# Reading a nanobody interface on an avidin family protein

A cysteine flanked by two aspartates marks this site on an avidin family protein, where strands and loops meet a helical face. The binder is a nanobody (VHH) of 126 residues.

Target sequence: MSIYVSTSSAHVVLERWSIREAGNGQRHFVGFSILDCDGRVSTPIRSFDPVARTGTTASGSTYQLVGRAGHDKDAEYVWSHAAKAWNIETWKDVTQDLVPDWRQGLAVDKPVQDD

Starting nanobody: DVQLVESGGGLVQAGGSLRLSCAASGFTFSDYSMYWGRQAPGKGREWVSGISSDGGRAAYASSVKGRFTISRDNAKNTLYLQMNNLKPEDTALYYCVKRDPYFRPDVDFGLEDPYWGQGTQVTVSS

Co-folded model of the target and the binder:
Amino acid sequence: MSIYVSTSSAHVVLERWSIREAGNGQRHFVGFSILDCDGRVSTPIRSFDPVARTGTTASGSTYQLVGRAGHDKDAEYVWSHAAKAWNIETWKDVTQDLVPDWRQGLAVDKPVQDD
Amino acid sequence: DVQLVESGGGLVQAGGSLRLSCAASGFTFSDYSMYWGRQAPGKGREWVSGISSDGGRAAYASSVKGRFTISRDNAKNTLYLQMNNLKPEDTALYYCVKRDPYFRPDVDFGLEDPYWGQGTQVTVSS
């Protein structure tokens, strides 16, 4: 996860996250990775617990979504590149379909506010 | 033509302070998260700190948290690292790092670190 450190766990913590469904039906986590301090886009989601807001993805990474769902500039930048690279021509935000209580944040060390 | 030019290093006694700068050019600085890394003698490179593209989020390695502060001035295309209470183990060559989008079909889409400055030497005497 760090610049030179061969890191580490495939455990990713996202804030200001969303879940997006590509035209082929595959879904992706998108958000700001606290540990990477940058935007992050997952490989296709394999499992997702909407109560715990945890999931696993095709790469084997585990994801924890913290705070309420939202929009993040760094994550949008990464998404635009990932969509191009993965030939995702159409997609939709399915966050509220999968996580109806998305406006309620799961706790972190500090409260997360969407401004 | 990405260029990252670090400055502000030097020799300082333990407990002292330095402020590093990184002048960036050749890309739209305000679109990118930016990072400081370092390499101590005889060790591999390590991540020190990162900052989101708008400066609203920052993260630190545990060894420097509470002593170092990363910041950026997007109007000046400049990244900073304020280093306080310096210790001999902070002695290293410090690098400014820009990441680029990186794609491999079998991994989560992430960023690689293809652009490093030349570095600025920080030496902390005991």

Every structure and binding outcome here is computed, not measured. Numbering runs sequentially along each chain, without an antibody numbering scheme.

At the start, the binder's CDR1 meets target C37, D38, K73, D74 and Y77, while CDR2 reaches target E15, F32, C37 and D74. CDR3 spans the target helix from Y77 to W86 and a polar patch around R40. All mutations are in the binder, and each variant is built on and compared with the best design so far. Only improvements carry forward.

## Variant 1

The mutations are R to K at position 99 and D to G at position 106, both in CDR3. R99 grazes target M1 and D36, and D106 grazes target S59. Does this pair cost any predicted binding?

Result: No, predicted binding rises, and both mutations are kept. K99 lies against target Y4 and hydrogen bonds to it, while binder L111 settles against target Y77 and V78. G106 makes little contact, but glycine's flexibility may help the loop adjust.

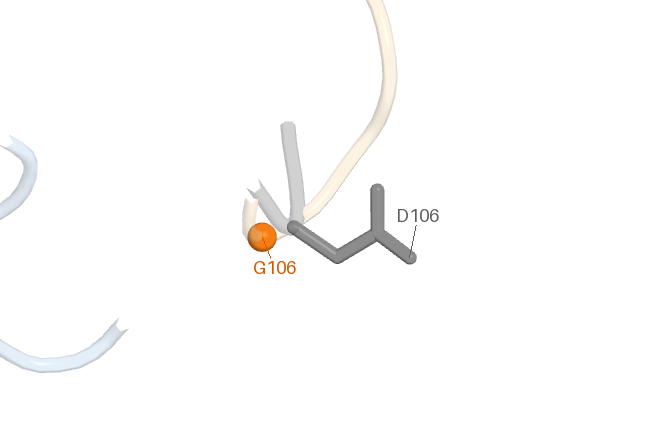
D to G at position 106, with no target residue near enough to draw; close-ups show old side chains in gray, new ones in orange and target residues in blue. In every panel, a dashed line is a polar contact in that particular model; the description keeps to bonds found in a majority of the models.

## Variant 2

Here D goes to F at position 31 in CDR1, and S to Y at position 52 in CDR2. D31 skims target K73, D74 and Y77, and S52 rests on target F32. Is predicted affinity enhanced?

Result: No, it is greatly diminished. The complex cannot be modelled with confidence, so new contacts are unknown. Either added ring might crowd the interface.

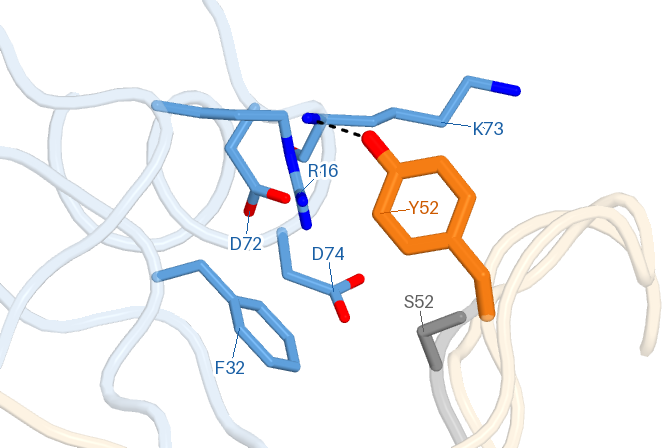
S to Y at position 52, with target R16, F32 and D72 to D74.

## Variant 3

This variant has I to F at position 51 in CDR2 and L to D at position 111 in CDR3. I51 only brushes target C37, while L111 lies against target Y77 and V78. Is the binder expected to engage more strongly?

Result: No, much less strongly in the model. The binder shifts, D111 finds no lasting contact, and F51 stays peripheral. A carboxylate probably suits this hydrophobic helix surface poorly, though F51 may contribute.

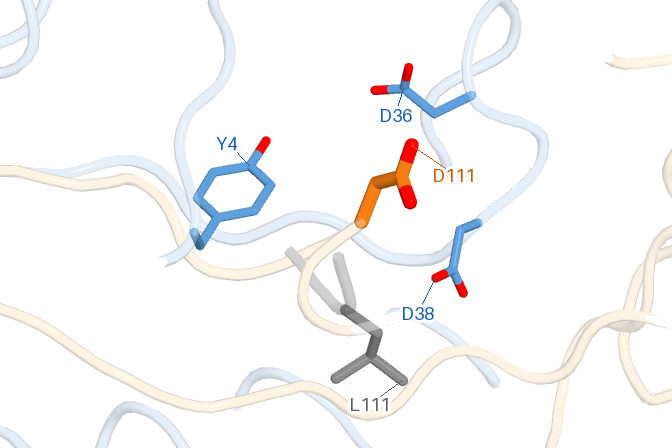
L to D at position 111, with the old binder laid onto the new pose and target Y4, D36 and D38.

## Variant 4

CDR2 takes I to L at position 51 and R to K at position 57. I51 brushes target C37; R57 forms a salt bridge with target E15, leans on F32 and sits near the like-charged R16. Is this bad news for predicted binding?

Result: Yes, predicted binding suffers. L51 remains marginal, and K57 touches target R16 and F32 but lacks the salt bridge. Lysine may keep the repulsion without arginine's compensating reach.

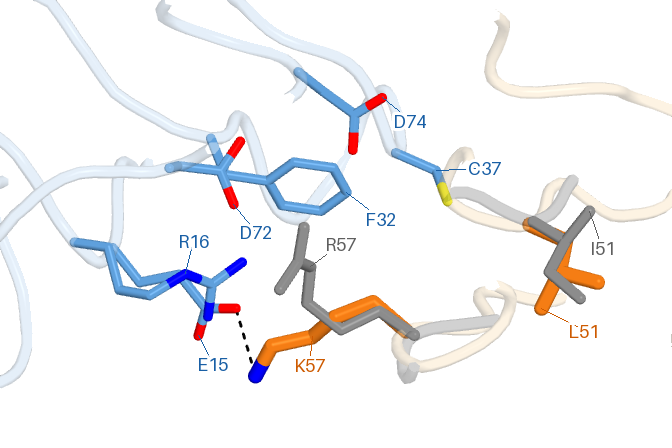
R to K at position 57 and I to L at position 51, with target E15, R16, F32 and C37.

## Variant 5

CDR3 takes G to K at position 110 and P to A at position 114. G110 lightly touches target G39 and V78, and P114 grazes target S2 and I3. How does predicted affinity change?

Result: It probably rises, and both mutations carry forward. K110 forms a salt bridge with target D36, while A114 has no consistent contact. The new charge pair plausibly outweighs the nearby positive charge of target R40, although the lysine is not tested alone.

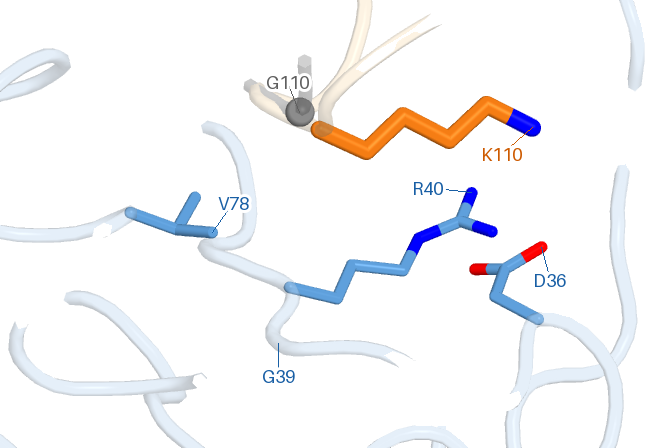
G to K at position 110, with target D36, G39, R40 and V78.

## Variant 6

CDR1 takes S to Y at position 30 and S to N at position 33. The S30 backbone hydrogen bonds to target K73, and S33 bonds to target D38, D74 and the C37 backbone. Is there a predicted cost to binding?

Result: Yes, a large predicted loss. No reliable binding arrangement emerges. Asparagine may be too long for serine's close polar network, but the tyrosine could also be responsible.

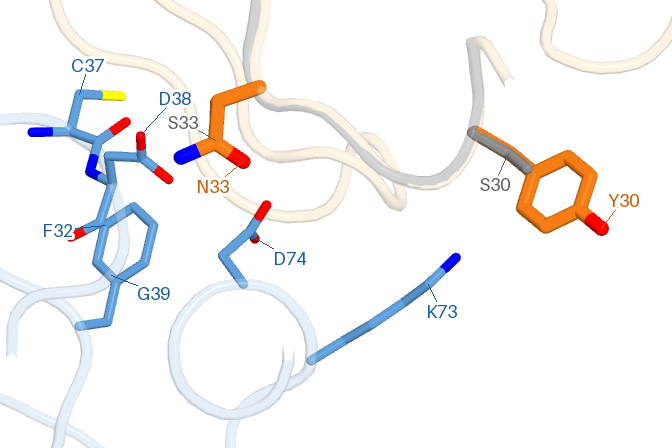
S to N at position 33 and S to Y at position 30, laid onto the earlier pose, with target C37, D38, K73 and D74.

## Variant 7

The mutations are S to D at position 30 and F to Y at position 109 in CDR3. S30 bonds through its backbone to target K73. F109 pairs backbones with target V41 and nestles against H81, A82, A85 and W86. Does this variant show enhanced affinity in the prediction?

Result: Yes, predicted affinity is enhanced, and both mutations stay. The contacts are unchanged, so they do not explain the gain. An acid near target K73 may help electrostatically, while tyrosine preserves the ring against the helix.

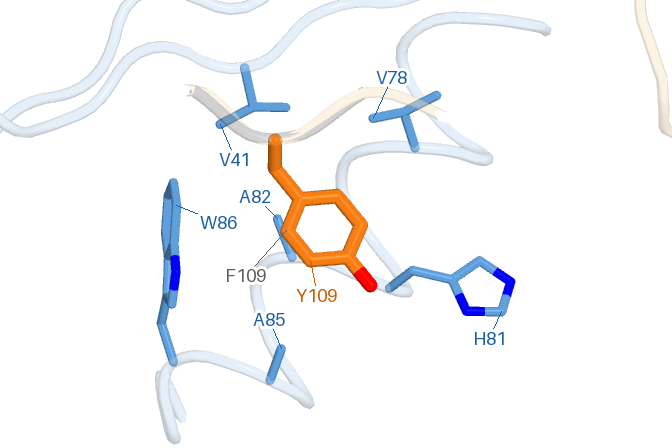
F to Y at position 109, with target V41, H81, A82, A85 and W86.

## Variant 8

Here Y goes to R at position 35 in CDR1, and D to E at position 108 in CDR3. Y35 hydrogen bonds to target D38 and the C37 backbone. D108 forms a salt bridge with target R40 and hydrogen bonds to S59, S61, Y63 and the T43 backbone. Will the modelled binder engage more strongly?

Result: No, less strongly, by prediction. R35 bonds to the target D36 backbone instead, and binder K110 loses its salt bridge. E108 keeps target R40 but drops the hydrogen bonds to T43 and Y63. Both polar networks seem to depend on precise geometry.

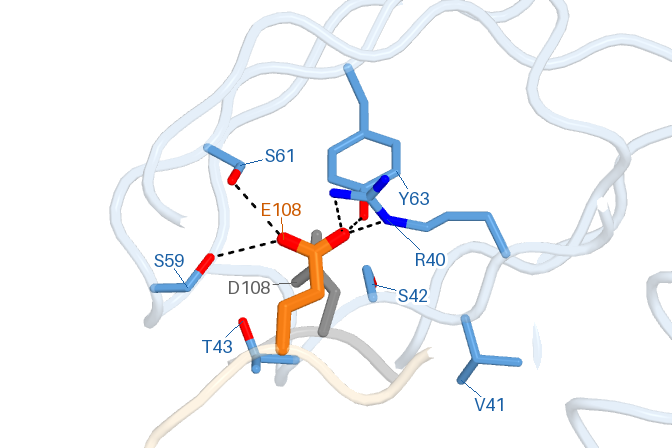
D to E at position 108, with target R40, T43, S59, S61 and Y63.

## Variant 9

This variant has D to Y at position 31 and S to L at position 53 in CDR2. D31 now rests against target Y77, and S53 bonds to target D74 through both backbone and side chain. Should we expect bad news for binding?

Result: Yes, predicted binding suffers badly. Y31 still meets target Y77. L53 presses against target K73 and D74 but keeps only its backbone bond, and binder D30 loses its bond to K73. Replacing a hydroxyl with hydrocarbon beside an aspartate is a likely penalty.

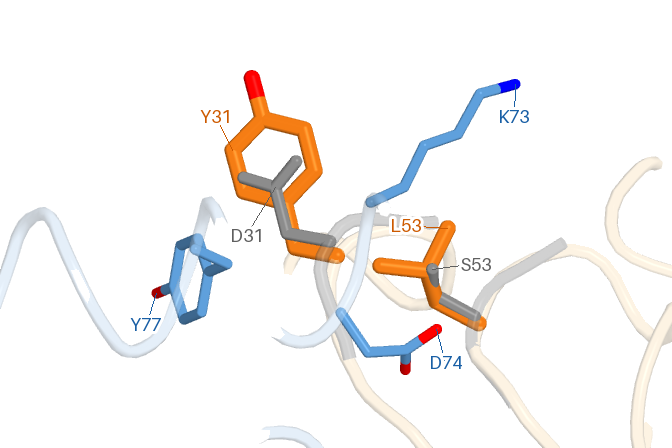
S to L at position 53 and D to Y at position 31, with target K73, D74 and Y77.

## Variant 10

The mutations are I to Y at position 51 and Y to L at position 109. I51 brushes target C37, while Y109 pairs backbones with target V41 and covers H81, A82, A85 and W86. What happens to predicted affinity?

Result: It probably falls sharply. L109 keeps the backbone bond but trades target A85 for V78. Y51 adds no real contact, and binder S33 and Y35 fit less closely against the target. Leucine may cover the helix less well, or the bulk at 51 may disturb its neighbours.

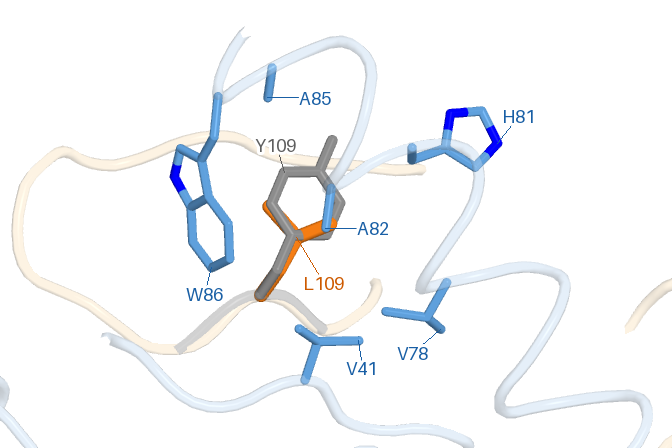
Y to L at position 109, with target V41, V78, H81, A82, A85 and W86.

## Variant 11

Here I goes to Q at position 51, and V to Y at position 107 in CDR3. I51 brushes target C37, and V107 skims target T43, S59 and W86. Do these mutations cost anything in modelled binding?

Result: No, predicted binding holds about level, and the variant is not adopted. Q51 and Y107 also touch the target only lightly, which probably explains the tolerance.

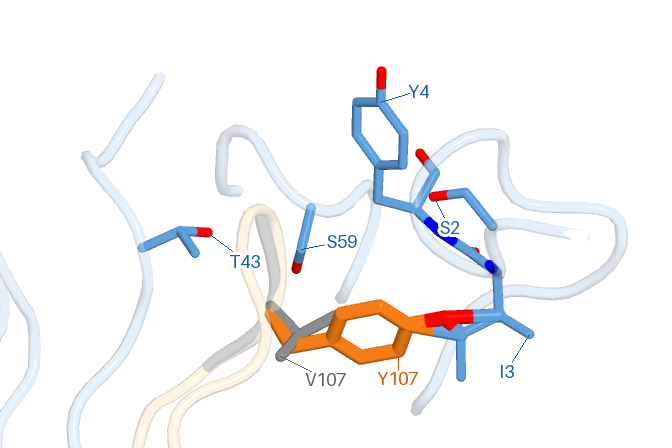
V to Y at position 107, with target Y4, T43 and S59.

## Variant 12

This variant has S to T at position 33 and P to E at position 101 in CDR3. S33 hydrogen bonds to target C37, D38 and D74, and P101 rests against target H81. Is computed affinity enhanced?

Result: No, it is diminished. E101 gains a hydrogen bond to target H81, but T33 loses those to C37 and D74, and binder Y35 loses its bond to D38. Even an extra methyl may upset this tight network.

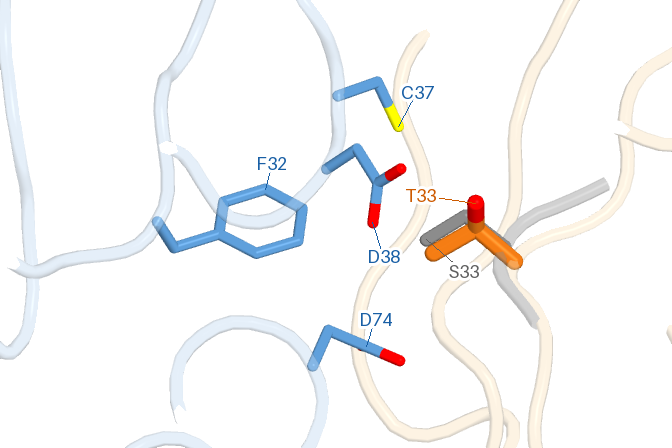
S to T at position 33, with target F32, C37, D38 and D74.

## Variant 13

The mutations are Y to M at position 32 in CDR1 and G to V at position 50 in CDR2. Y32 lies against target Y77 and hydrogen bonds to it; G50 grazes target C37. Is stronger engagement predicted?

Result: No, predicted engagement is much weaker. M32 keeps the contact without the hydrogen bond. V50 presses on target C37, while binder S33 and Y35 lose bonds to target D74 and C37, respectively. The missing hydroxyl and crowding near the cysteine could both matter.

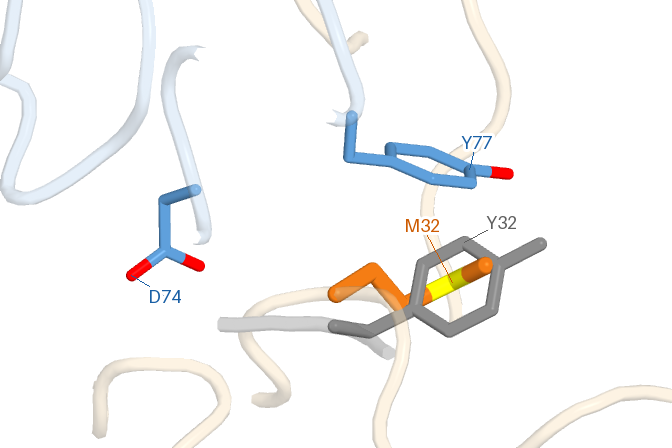
Y to M at position 32, with target D74 and Y77.

## Variant 14

Here D goes to L at position 31, and D to W at position 108. D31 touches target Y77, and D108 sits among target R40, T43, S59, S61 and Y63. Does this spell trouble for predicted binding?

Result: Yes, predicted binding drops steeply, and no trustworthy complex is obtained. A bulky, uncharged indole seems ill suited to a pocket of hydrogen bond donors, though L31 may share the blame.

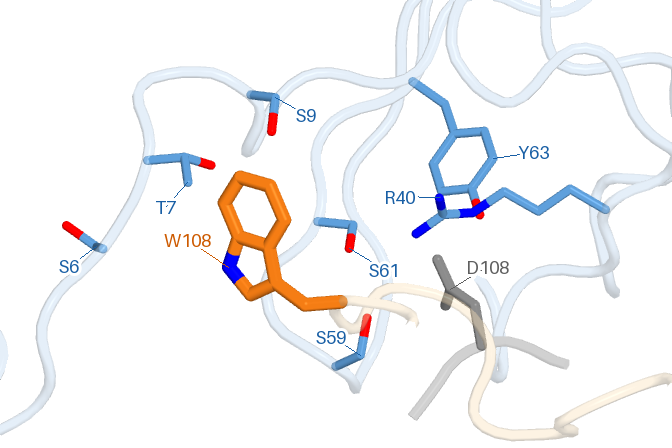
D to W at position 108, laid onto the earlier pose, with target R40, S59, S61 and Y63.

## Variant 15

This variant restores starting residues, with Y to F at position 109 and K to G at position 110. Y109 covers the target helix from H81 to W86, and K110 pairs with target D36. How does modelled affinity respond?

Result: It probably drops a long way. F109 keeps the helix contacts, but G110 cannot form the salt bridge, and binder S33 and L111 lose contacts with target C37 and Y77, respectively. The lost charge pair is the clearest suspect, though the tyrosine hydroxyl goes too.

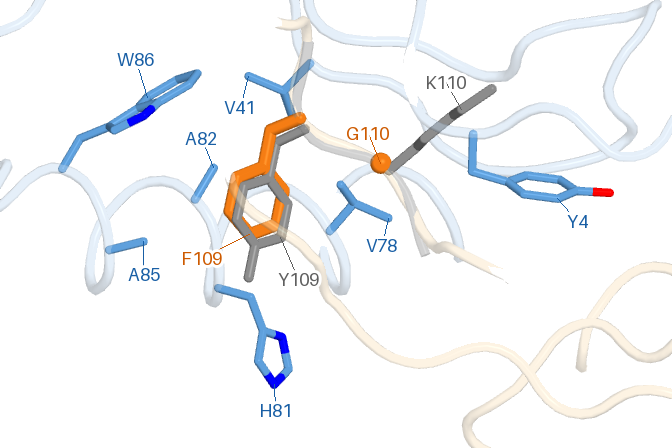
Y to F at position 109 and K to G at position 110, with target V41, V78, H81 and W86.

## Variant 16

The mutations are R to V at position 57 and Y to W at position 109. R57 now forms salt bridges with target D72 and D74 and lies against R16 and F32. Y109 sits against the target helix. Is any predicted binding lost?

Result: Yes, a great deal by prediction. The binder has no dependable placement. Valine cannot make arginine's salt bridges, and tryptophan may overfill the space by the helix.

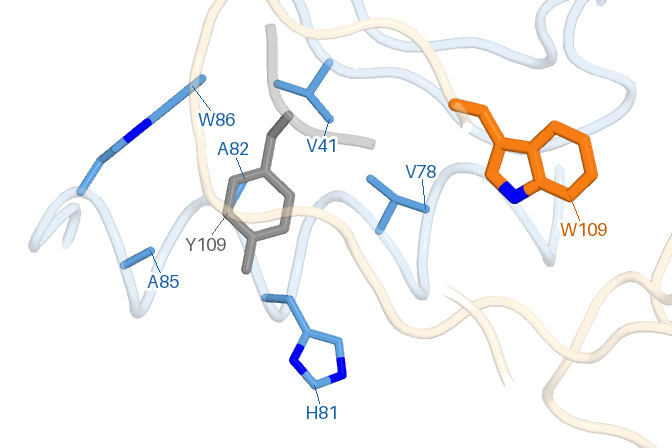
Y to W at position 109, laid onto the earlier pose, with target V41, H81, A82, A85 and W86.

## Variant 17

Here S goes to R at position 52, and L to F at position 111. S52 rests on target F32, and L111 on target Y77 and V78. Does the prediction show enhanced affinity?

Result: No, predicted affinity is sharply diminished. R52 gains a salt bridge with target E15 but approaches the positive R16, and F111 moves to target D38. The binder shifts, and its S33 loses bonds to target C37 and D38. The larger side chains probably displace more than they add.

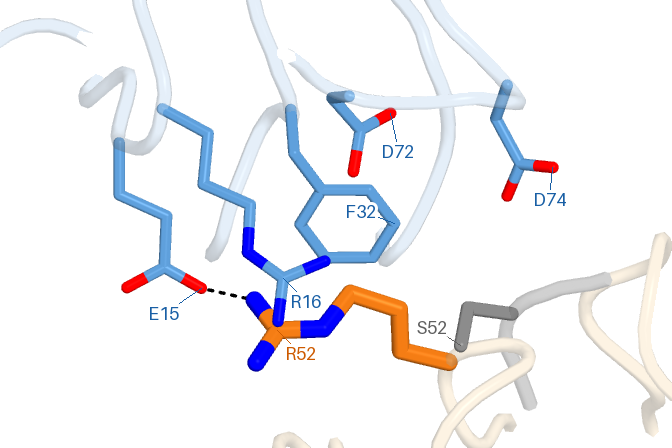
S to R at position 52, with target E15, R16, F32, D72 and D74.

## Variant 18

This variant has S to P at position 33 and S to N at position 52. S33 hydrogen bonds to target C37, D38 and D74, and S52 touches target F32. Will the binder engage more strongly in the model?

Result: No, predicted engagement weakens. N52 adds a hydrogen bond to target D74, but P33 merely rests against D38, and binder Y35 loses its bond to that residue. The new bond apparently cannot replace serine's network.

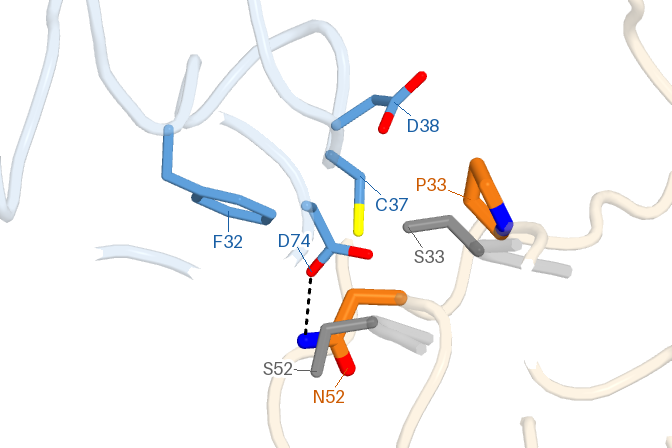
S to P at position 33 and S to N at position 52, with target F32, C37, D38 and D74.

## The final design

Variant 7 is the best overall, with a confidently modelled interface and far better predicted binding than the start. It carries S to D at position 30, R to K at 99, D to G at 106, F to Y at 109, G to K at 110 and P to A at 114.

Final nanobody: DVQLVESGGGLVQAGGSLRLSCAASGFTFDDYSMYWGRQAPGKGREWVSGISSDGGRAAYASSVKGRFTISRDNAKNTLYLQMNNLKPEDTALYYCVKKDPYFRPGVDYKLEDAYWGQGTQVTVSS

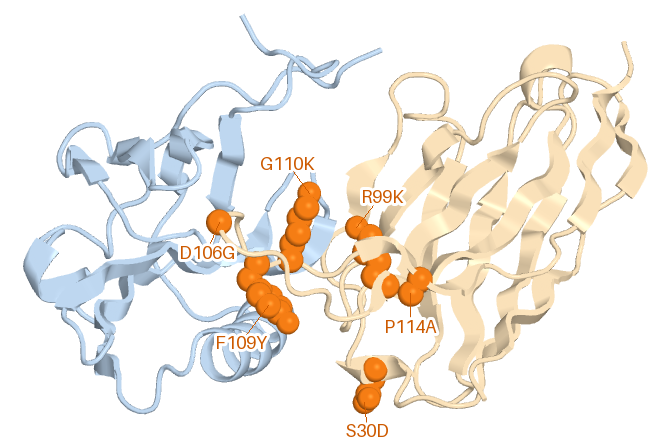
The final complex, with the target pale blue, the binder pale orange and side chains that differ from the start as orange spheres.

## What this target wants

Because mutations come in pairs, preferences at single positions are inferences. Around target C37, D38 and D74, the predictions favor small hydroxyl side chains at binder positions 33 and 53, tyrosine at 35, and small residues at 50 and 52.

On the target helix, they favor tyrosine at binder position 32 and leucine at 111 against Y77, with tyrosine at 109 against H81, A82, A85 and W86. Among charges, they favor binder D108 in the target's R40 pocket, K110 beside target D36, and R57 within reach of target acids.

Binder position 107 appears tolerant, and 51 accepts glutamine, although both variants with a ring there fare badly. The predictions argue against large hydrophobic residues at 31, a longer side chain at 108, an acid or ring at 111, and any new contact gained at the expense of the hydrogen bonds around binder S33 and Y35.